Designing a minibinder for a cyanobacterial putative restriction endonuclease domain

The target is a putative restriction endonuclease domain-containing protein from Cyanophyceae.

Target sequence: MVIISTQKLTFEEYLNYQGESGVCYELYRGNIIEMPTPTAIHIKICEFLVYQFRRFFAAHNLPLVAIVTAAVRTEENSCRVPDVVICTQSLWEQVGAQPGSAVLEFEEKPLLVIEVTSQNWRDDYIRKRAEYDLIDIPEYWIVDPNQPKIRVCSRPENEGSYSHQEFLPGQQVQSVQFAEFILSVNQVLCPPLVEDLIREEQAQLQQLEQQNQQLEQQVNAERQRGERLAQRLREMGIEMDTEL

Starting minibinder: MFFDRVRALAKEFGVSLDEVYDVAYLYGMKKGKSYAEADDFAEEIVDNFDGDDDLFEDDDDLFDFLFN

In silico complex, binder last:
Amino acid sequence: MVIISTQKLTFEEYLNYQGESGVCYELYRGNIIEMPTPTAIHIKICEFLVYQFRRFFAAHNLPLVAIVTAAVRTEENSCRVPDVVICTQSLWEQVGAQPGSAVLEFEEKPLLVIEVTSQNWRDDYIRKRAEYDLIDIPEYWIVDPNQPKIRVCSRPENEGSYSHQEFLPGQQVQSVQFAEFILSVNQVLCPPLVEDLIREEQAQLQQLEQQNQQLEQQVNAERQRGERLAQRLREMGIEMDTEL
Amino acid sequence: MFFDRVRALAKEFGVSLDEVYDVAYLYGMKKGKSYAEADDFAEEIVDNFDGDDDLFEDDDDLFDFLFN
């Protein structure tokens, strides 16, 4: 945790904080915290997760969004910037309609928050976990490429404090809220490039289109054969009831 | 018994007293305490971290909040 100010800020002062360009900041009980520049693997994990959630939401026609770099207010003078935020599309549109920084206030509750561990990994397991539990976020993921594991926190029957389930390499991680959202832990912790996933999907779509064109050609050929047969029979003076 | 479990897990994970205070304070807030009551609660937990066990009755929810 890198604290860069000796004077505590209110939440409103944090919203107007003018720091270094391209640097993200969190607020913890009035202290400005500079977020470290992410590693390449951290970025790849985040891009993979966002891609997979967005594909899932689109495929199931769910009105949900996956967002990066959105802030979440956790206490009066605390504000975290999780790696991935899942919320409703309507909530995100409400946030976007307001001027200023993209911050989810206490009444603007995400459905799922994901942290990918980095050098400040202790906070993901301790302080941030407790903060997200306090504001009743129903599901929290800690994606830890260094231990390695994925911890999924939730509250059984929406009561009490978080409990968790851990998923190890070789296993599949499953969302509590989205039972059909299942990912390989190996892929999450060492993901392929999203560009390669898109190319694979496009290749599969092209193959299906070719198969459909071949099937259409077969149907047309059989229809033409049937028409020629019917014409020959008419020329021989034979009348047939044929389906149109 | 409670503080024995807290000390064992804190040693395993290397949790600091500042971390215990911060999380215990949030537990107080989650349970509807005022700011002053949550502060007093967190201070009591930290003050008894090295002290007498059994000041707190077994509270699985509190333990889960501190360490899960």

All structures and binding outcomes here are computed predictions, not laboratory measurements.

Problem: Is the M29W, D61Y mutant predicted to bind more strongly than the starting design?

Solution: No, far more weakly. The binder's Asp61 lies against target Gly160 and hydrogen-bonds to Ser161, while its Met29 only grazes target Leu134. The mutant cannot be placed reliably, so its contacts are unknown. Either aromatic ring may be too bulky, and the starting sequence remains the working design.

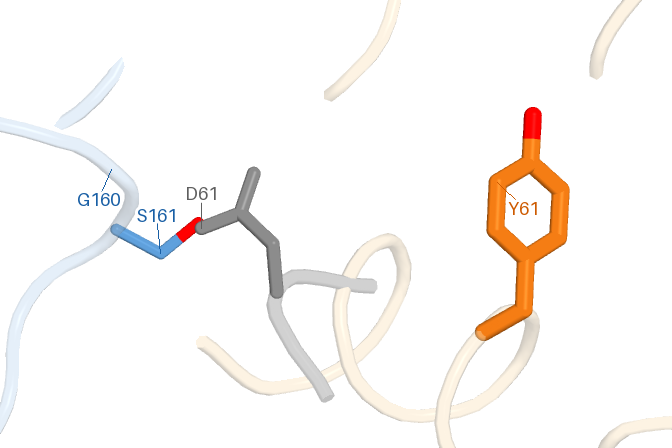
D61Y overlaid on the earlier pose near Gly160 and Ser161, with the old side chain gray, the new one orange and target residues blue. The close-ups each come from a single predicted structure, whose polar contacts are dashed; the text follows the consensus of the predictions, so the two can differ.

Problem: Can the L26G, M29E, F65A mutant out-bind the working design in the prediction?

Solution: No, it falls far short, with no dependable binding position. The binder's Leu26 and Phe65 both rest against target Ala130, with Leu26 also reaching Glu75 and Glu131, and Phe65 reaching Asp133 and Ser161. Shrinking both probably hollows out the interface, while Glu29 would bring charge near the target's hydrophobic Leu134.

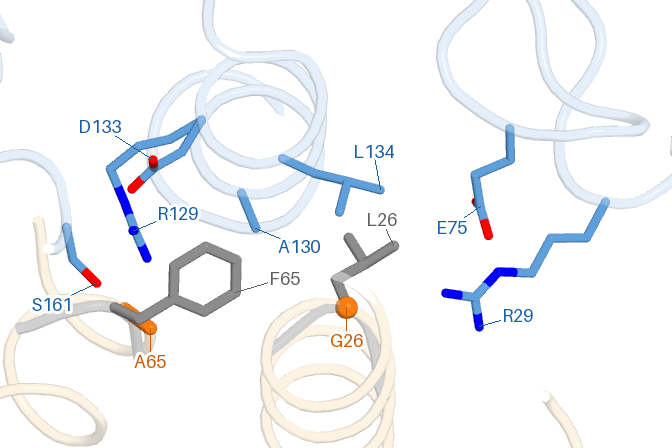
L26G and F65A overlaid on the earlier pose, with target Glu75, Ala130 and Asp133.

Problem: What is the predicted net effect on binding of D22F, M29W and N68D?

Solution: A large loss, and the modelled complex is too uncertain to interpret. In the working design, binder Asp22 forms salt bridges with target Arg29 and Arg127 and a hydrogen bond with Tyr28. Phenylalanine can make neither kind of bond. That is a plausible cause, but Trp29 may contribute, as may changing binder Asn68, which hydrogen-bonds to target His164.

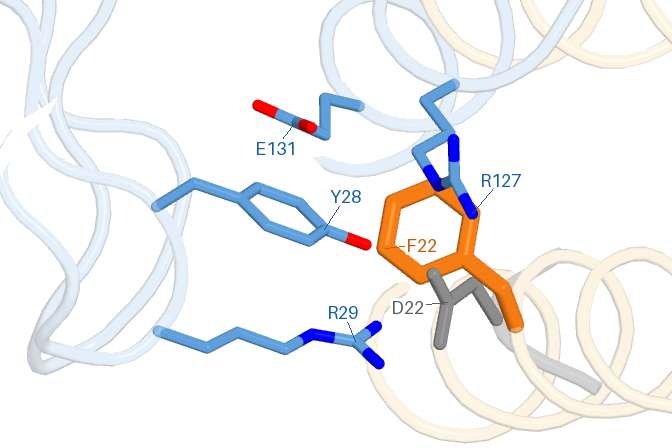
D22F overlaid on the earlier pose, with target Tyr28, Arg29 and Arg127.

Problem: Is the M29L, D39E, L55D mutant a weaker or stronger predicted partner for the target?

Solution: Stronger, it appears. Binder Leu29, on the second helix, settles against target Leu134, which methionine only brushed. Positions 39 and 55 make no lasting target contact before or after. Elsewhere, binder Lys30 gains a hydrogen bond to the backbone of target Asp133, though some contacts lapse, including binder Glu19's salt bridge to Arg127. The leucine pairing is an attractive explanation, but it is not tested alone. All three changes enter the working design.

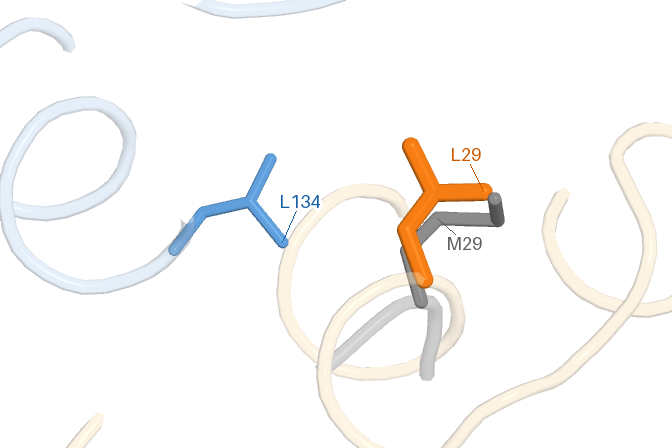
M29L beside target Leu134.

Problem: Is the K30Y, L66M mutant expected to be a stronger binder than the working design?

Solution: No, much weaker, and it finds no convincing placement. Binder Lys30 forms salt bridges with target Asp133 and Asp136 and hydrogen-bonds to the backbones of Asp133 and Gly160. Tyrosine lacks the charge this acidic pair seems to favor. Binder Leu66 bonds to target Arg129 through its backbone, which methionine could also do, so position 30 is the likelier cause.

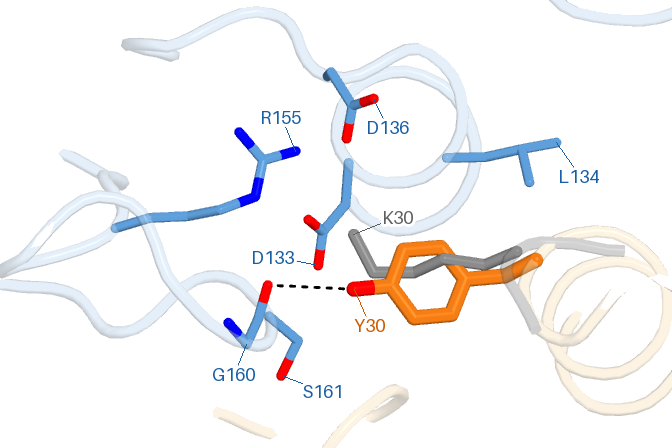
K30Y among target Asp133, Asp136, Arg155 and Gly160.

Problem: Can the F13Y, Y25H, K30E mutant out-bind the working design in the model?

Solution: No, it falls well short. Binder Glu30 faces target Asp133 and Asp136 with their own charge, so repulsion probably replaces the salt bridges. The binder shifts, and its Val23 leaves target Ala130. The other changes add contacts: Tyr13 meets target Trp121 and makes a backbone hydrogen bond with Arg122, and His25 hydrogen-bonds to target Arg29. Extra contacts do not guarantee a better design.

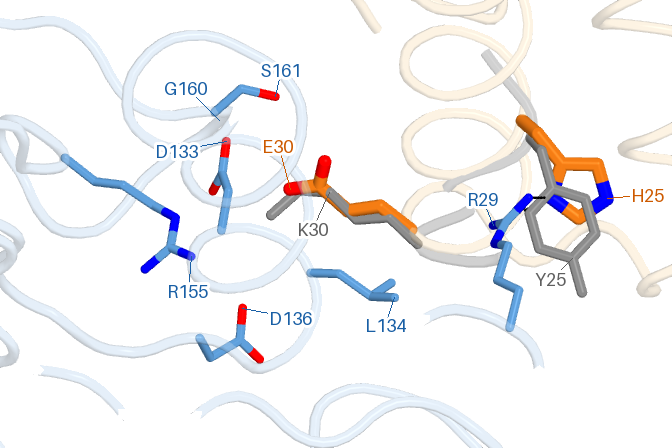
K30E and Y25H, with target Arg29, Asp133 and Asp136.

Problem: What is the net effect on computed binding when D18F, D22T and F65Y are introduced?

Solution: A large loss, with no trustworthy arrangement of the two proteins. Threonine at binder position 22 cannot keep the salt bridges to target Arg29 and Arg127, and Tyr65 adds a hydroxyl to a ring already fitted against target Ala130. Either could matter. Binder Asp18 only skims Arg127, so it has less to lose.

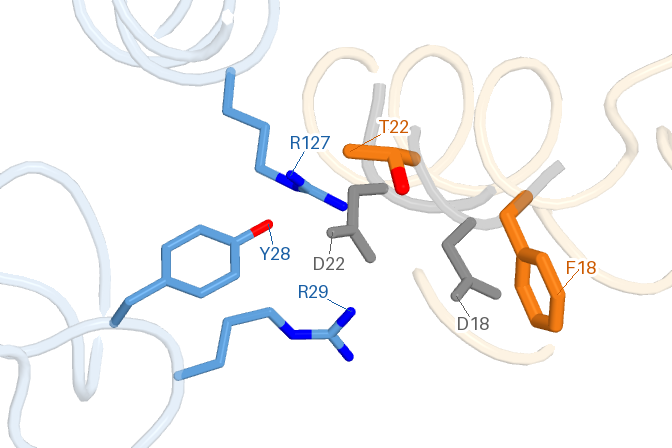
D22T and D18F overlaid on the earlier pose, with target Tyr28, Arg29 and Arg127.

Problem: Does the E39F, F65L mutant make a weaker or stronger partner in the prediction?

Solution: Much weaker, it appears. Binder Phe65, on the fourth helix, covers target Ala130, Asp133 and Ser161, whereas Leu65 holds no consistent contact. The neighboring Leu66 also loses its backbone bond to target Arg129. Position 39 stays clear of the target in both designs, which suggests that the missing ring at 65 matters more and that hydrophobicity alone cannot replace it.

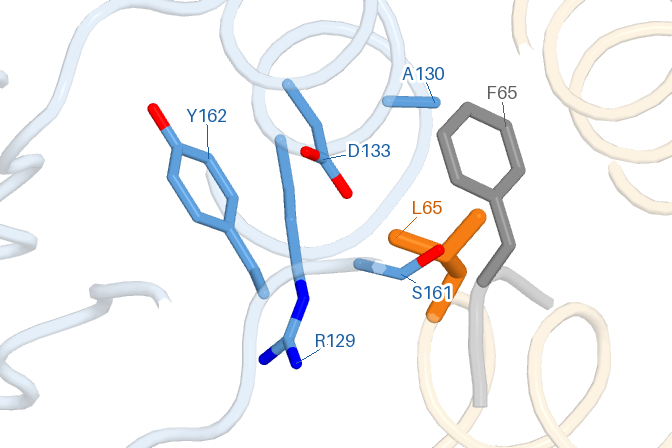
F65L, with target Arg129, Ala130, Asp133 and Ser161.

Problem: Is the K30N, E39F mutant a stronger predicted binder than the working design?

Solution: No, far weaker, and its position on the target is unresolved. Asparagine at binder position 30 can hydrogen-bond, but it is shorter than lysine and uncharged, so it cannot form salt bridges with target Asp133 and Asp136. Phe39 replaces a glutamate with no stable target contact, and its share is unknown.

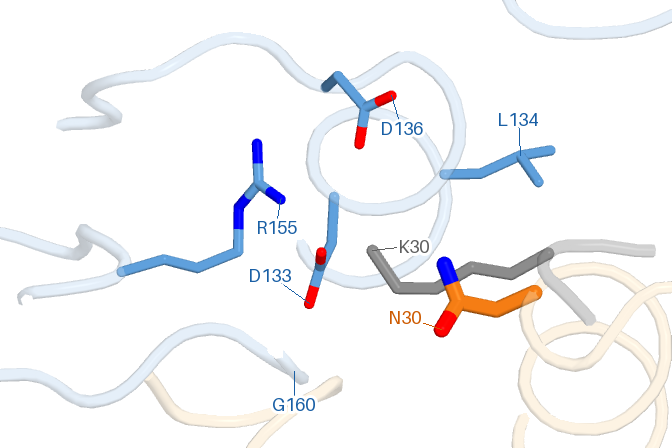
K30N overlaid on the earlier pose, with target Asp133, Asp136 and Gly160.

Problem: Can the D18I, F67Y mutant be expected to out-bind the working design?

Solution: No, it falls short. Before and after, binder positions 18 and 67 only brush target Arg127 and Arg129, respectively. Binder Lys30 loses its bond to the backbone of target Gly160, but Glu39 gains a salt bridge to target Arg29, and Asn68 reaches target Tyr162. These contacts do not clearly explain the decline.

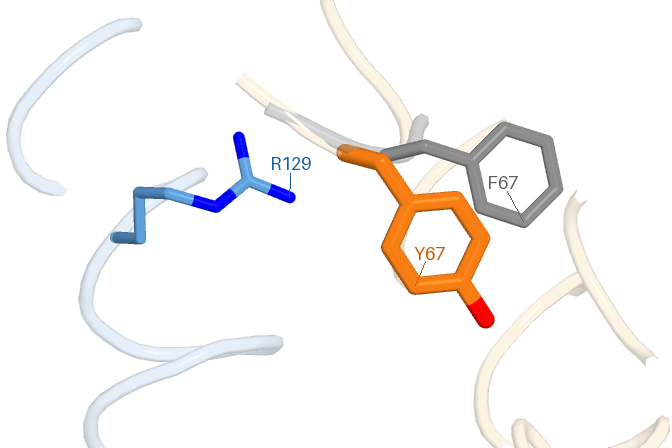
F67Y beside target Arg129.

Problem: What net effect on predicted binding comes from F13W and Y25R?

Solution: A net gain. Like the tyrosine before it, binder Arg25 lies along target Arg29, and it adds a salt bridge to target Glu75. Binder Glu39 now pairs with Arg29, perhaps offsetting the two neighboring positive charges, and binder Tyr35 moves its hydrogen bond to the backbone of target Glu76. Trp13, like phenylalanine, hardly reaches target Arg122. Arg25 looks the likelier contributor, though the changes are not separated. Both join the working design.

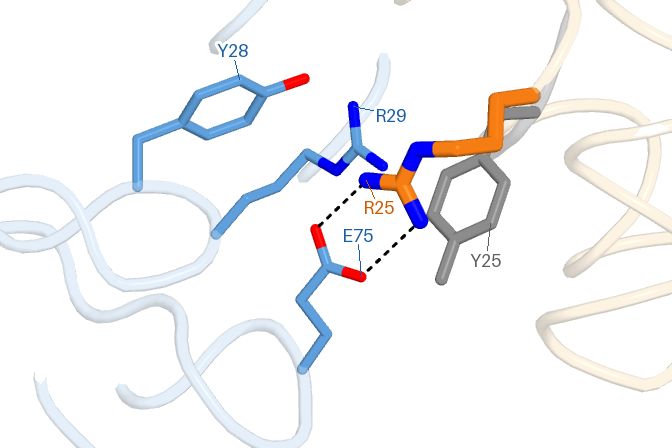
Y25R, with target Tyr28, Arg29 and Glu75.

Problem: Is the E19Y, D22F, N68D mutant modelled as a weaker or stronger partner?

Solution: Far weaker, it appears, with no credible docking. Two acids on the binder's second helix give way to uncharged rings: Glu19, which pairs with target Arg122 and leans on Ile126, and Asp22, which pairs with Arg29 and Arg127. Leaving those arginines unpartnered is probably costly. Binder Asn68 bonds to target Arg129 and His164 through its backbone, so the effect of aspartate there is less clear.

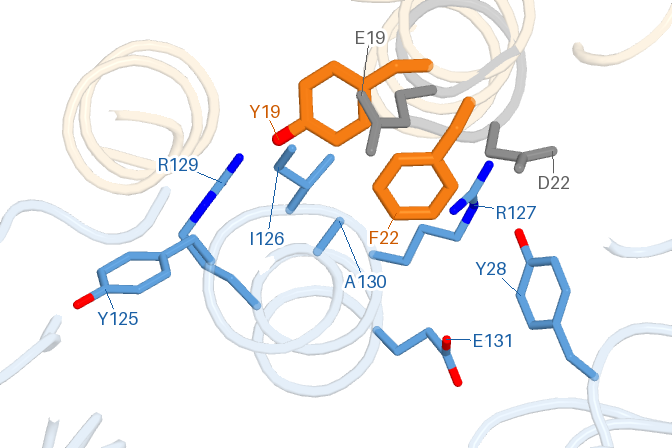
D22F and E19Y overlaid on the earlier pose, with target Tyr28, Ile126 and Arg127.

Problem: Is the S16Q, K30T, Y35K mutant computed to bind more strongly than the working design?

Solution: No, much more weakly. Binder Thr30 touches target Leu134 but loses the salt bridges to Asp133 and Asp136. Lys35 scarcely meets target Glu76, despite its opposite charge, where tyrosine made close contact and a hydrogen bond. Position 16 stays at the fringe of target Arg122. Threonine joins tyrosine, glutamate and asparagine in suggesting that position 30 needs positive charge, although each comes with other changes.

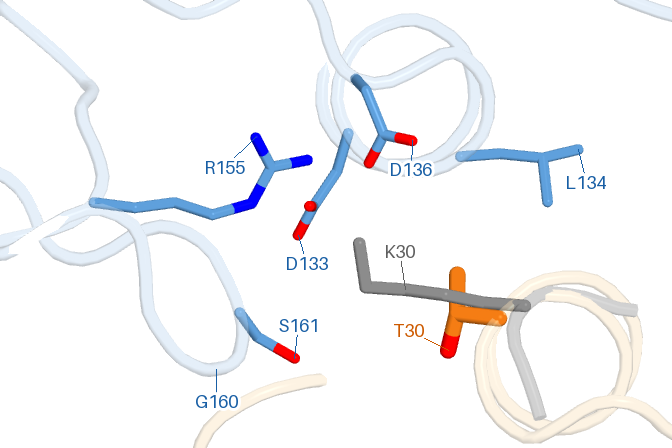
K30T, with target Asp133, Leu134 and Asp136.

Problem: Can the W13F, R25Y, D55L mutant out-bind the working design, as predicted?

Solution: No, it falls short. All three changes restore starting residues. Binder Tyr25 still rests against target Arg29 but cannot form the salt bridge to Glu75. Binder Glu39 also loses target Arg29, and Tyr35 loses its bond to the Glu76 backbone. Positions 13 and 55 have little or no target contact either way, which supports, without proving, a role for Arg25.

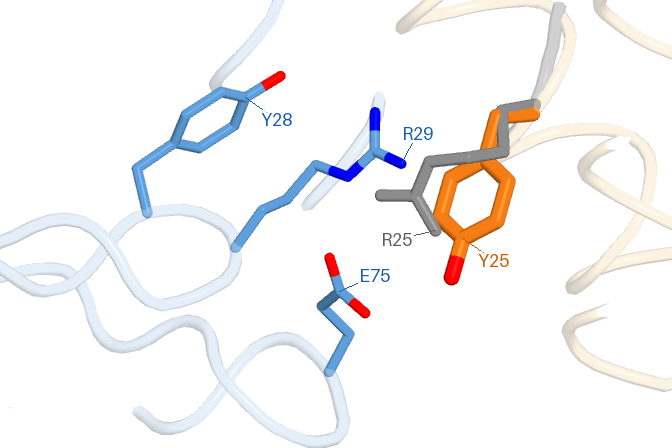
R25Y, with target Tyr28, Arg29 and Glu75.

Problem: What is the expected net effect on binding of V23F and L26E?

Solution: A large loss, leaving no reliable bound structure. Binder Val23 nestles against target Ile126 and Ala130, where phenylalanine may not fit. Binder Leu26 lies against target Ala130, Glu75 and Glu131, so glutamate would probably both spoil the packing and repel those acids.

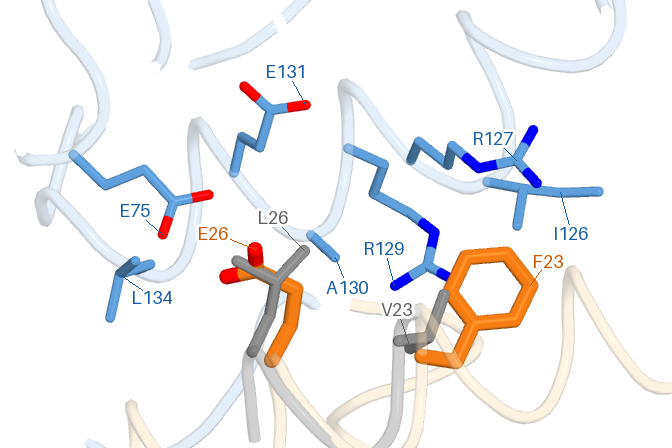
L26E and V23F overlaid on the earlier pose, with target Glu75, Ile126, Ala130 and Glu131.

The best design overall carries F13W, Y25R, M29L, D39E and L55D. It is predicted to bind better than the start, and its interface is modelled with confidence.

Final minibinder: MFFDRVRALAKEWGVSLDEVYDVARLYGLKKGKSYAEAEDFAEEIVDNFDGDDDDFEDDDDLFDFLFN

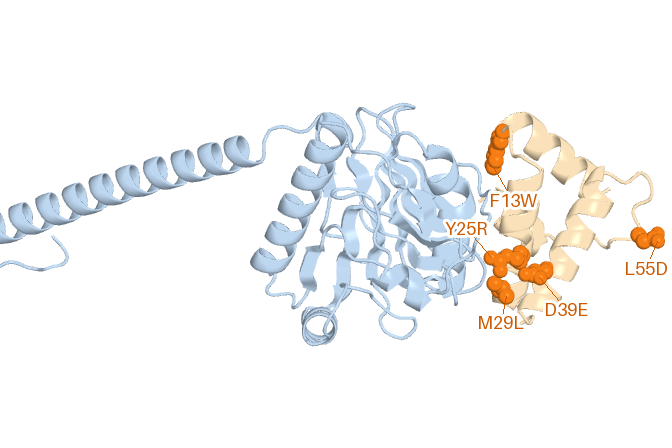
The final complex, with the target pale blue, the binder pale orange and the side chains that differ from the start as orange spheres.

The predictions favor a snug hydrophobic center against the target helix bearing Ile126, Ala130 and Leu134. The binder supplies it with a small Val23, leucines at 26 and 29, and an aromatic ring at 65. Around that center, they favor matched charges: binder Glu19 for target Arg122, Asp22 for Arg29 and Arg127, Glu39 for Arg29, Arg25 for Glu75, and Lys30 for Asp133 and Asp136. At the edges, binder Tyr35 holds target Glu76, while the backbone at binder positions 14, 66 and 68 bonds to target Arg122, Arg129 and His164.

The predictions disfavor removing the charge at binder positions 22 or 30, placing acids at 26 or 30, adding bulky rings at 23 or 29, and replacing Phe65. Because every mutant combines changes, these preferences are inferences, best supported at positions 22, 30 and 65, where several different replacements point the same way.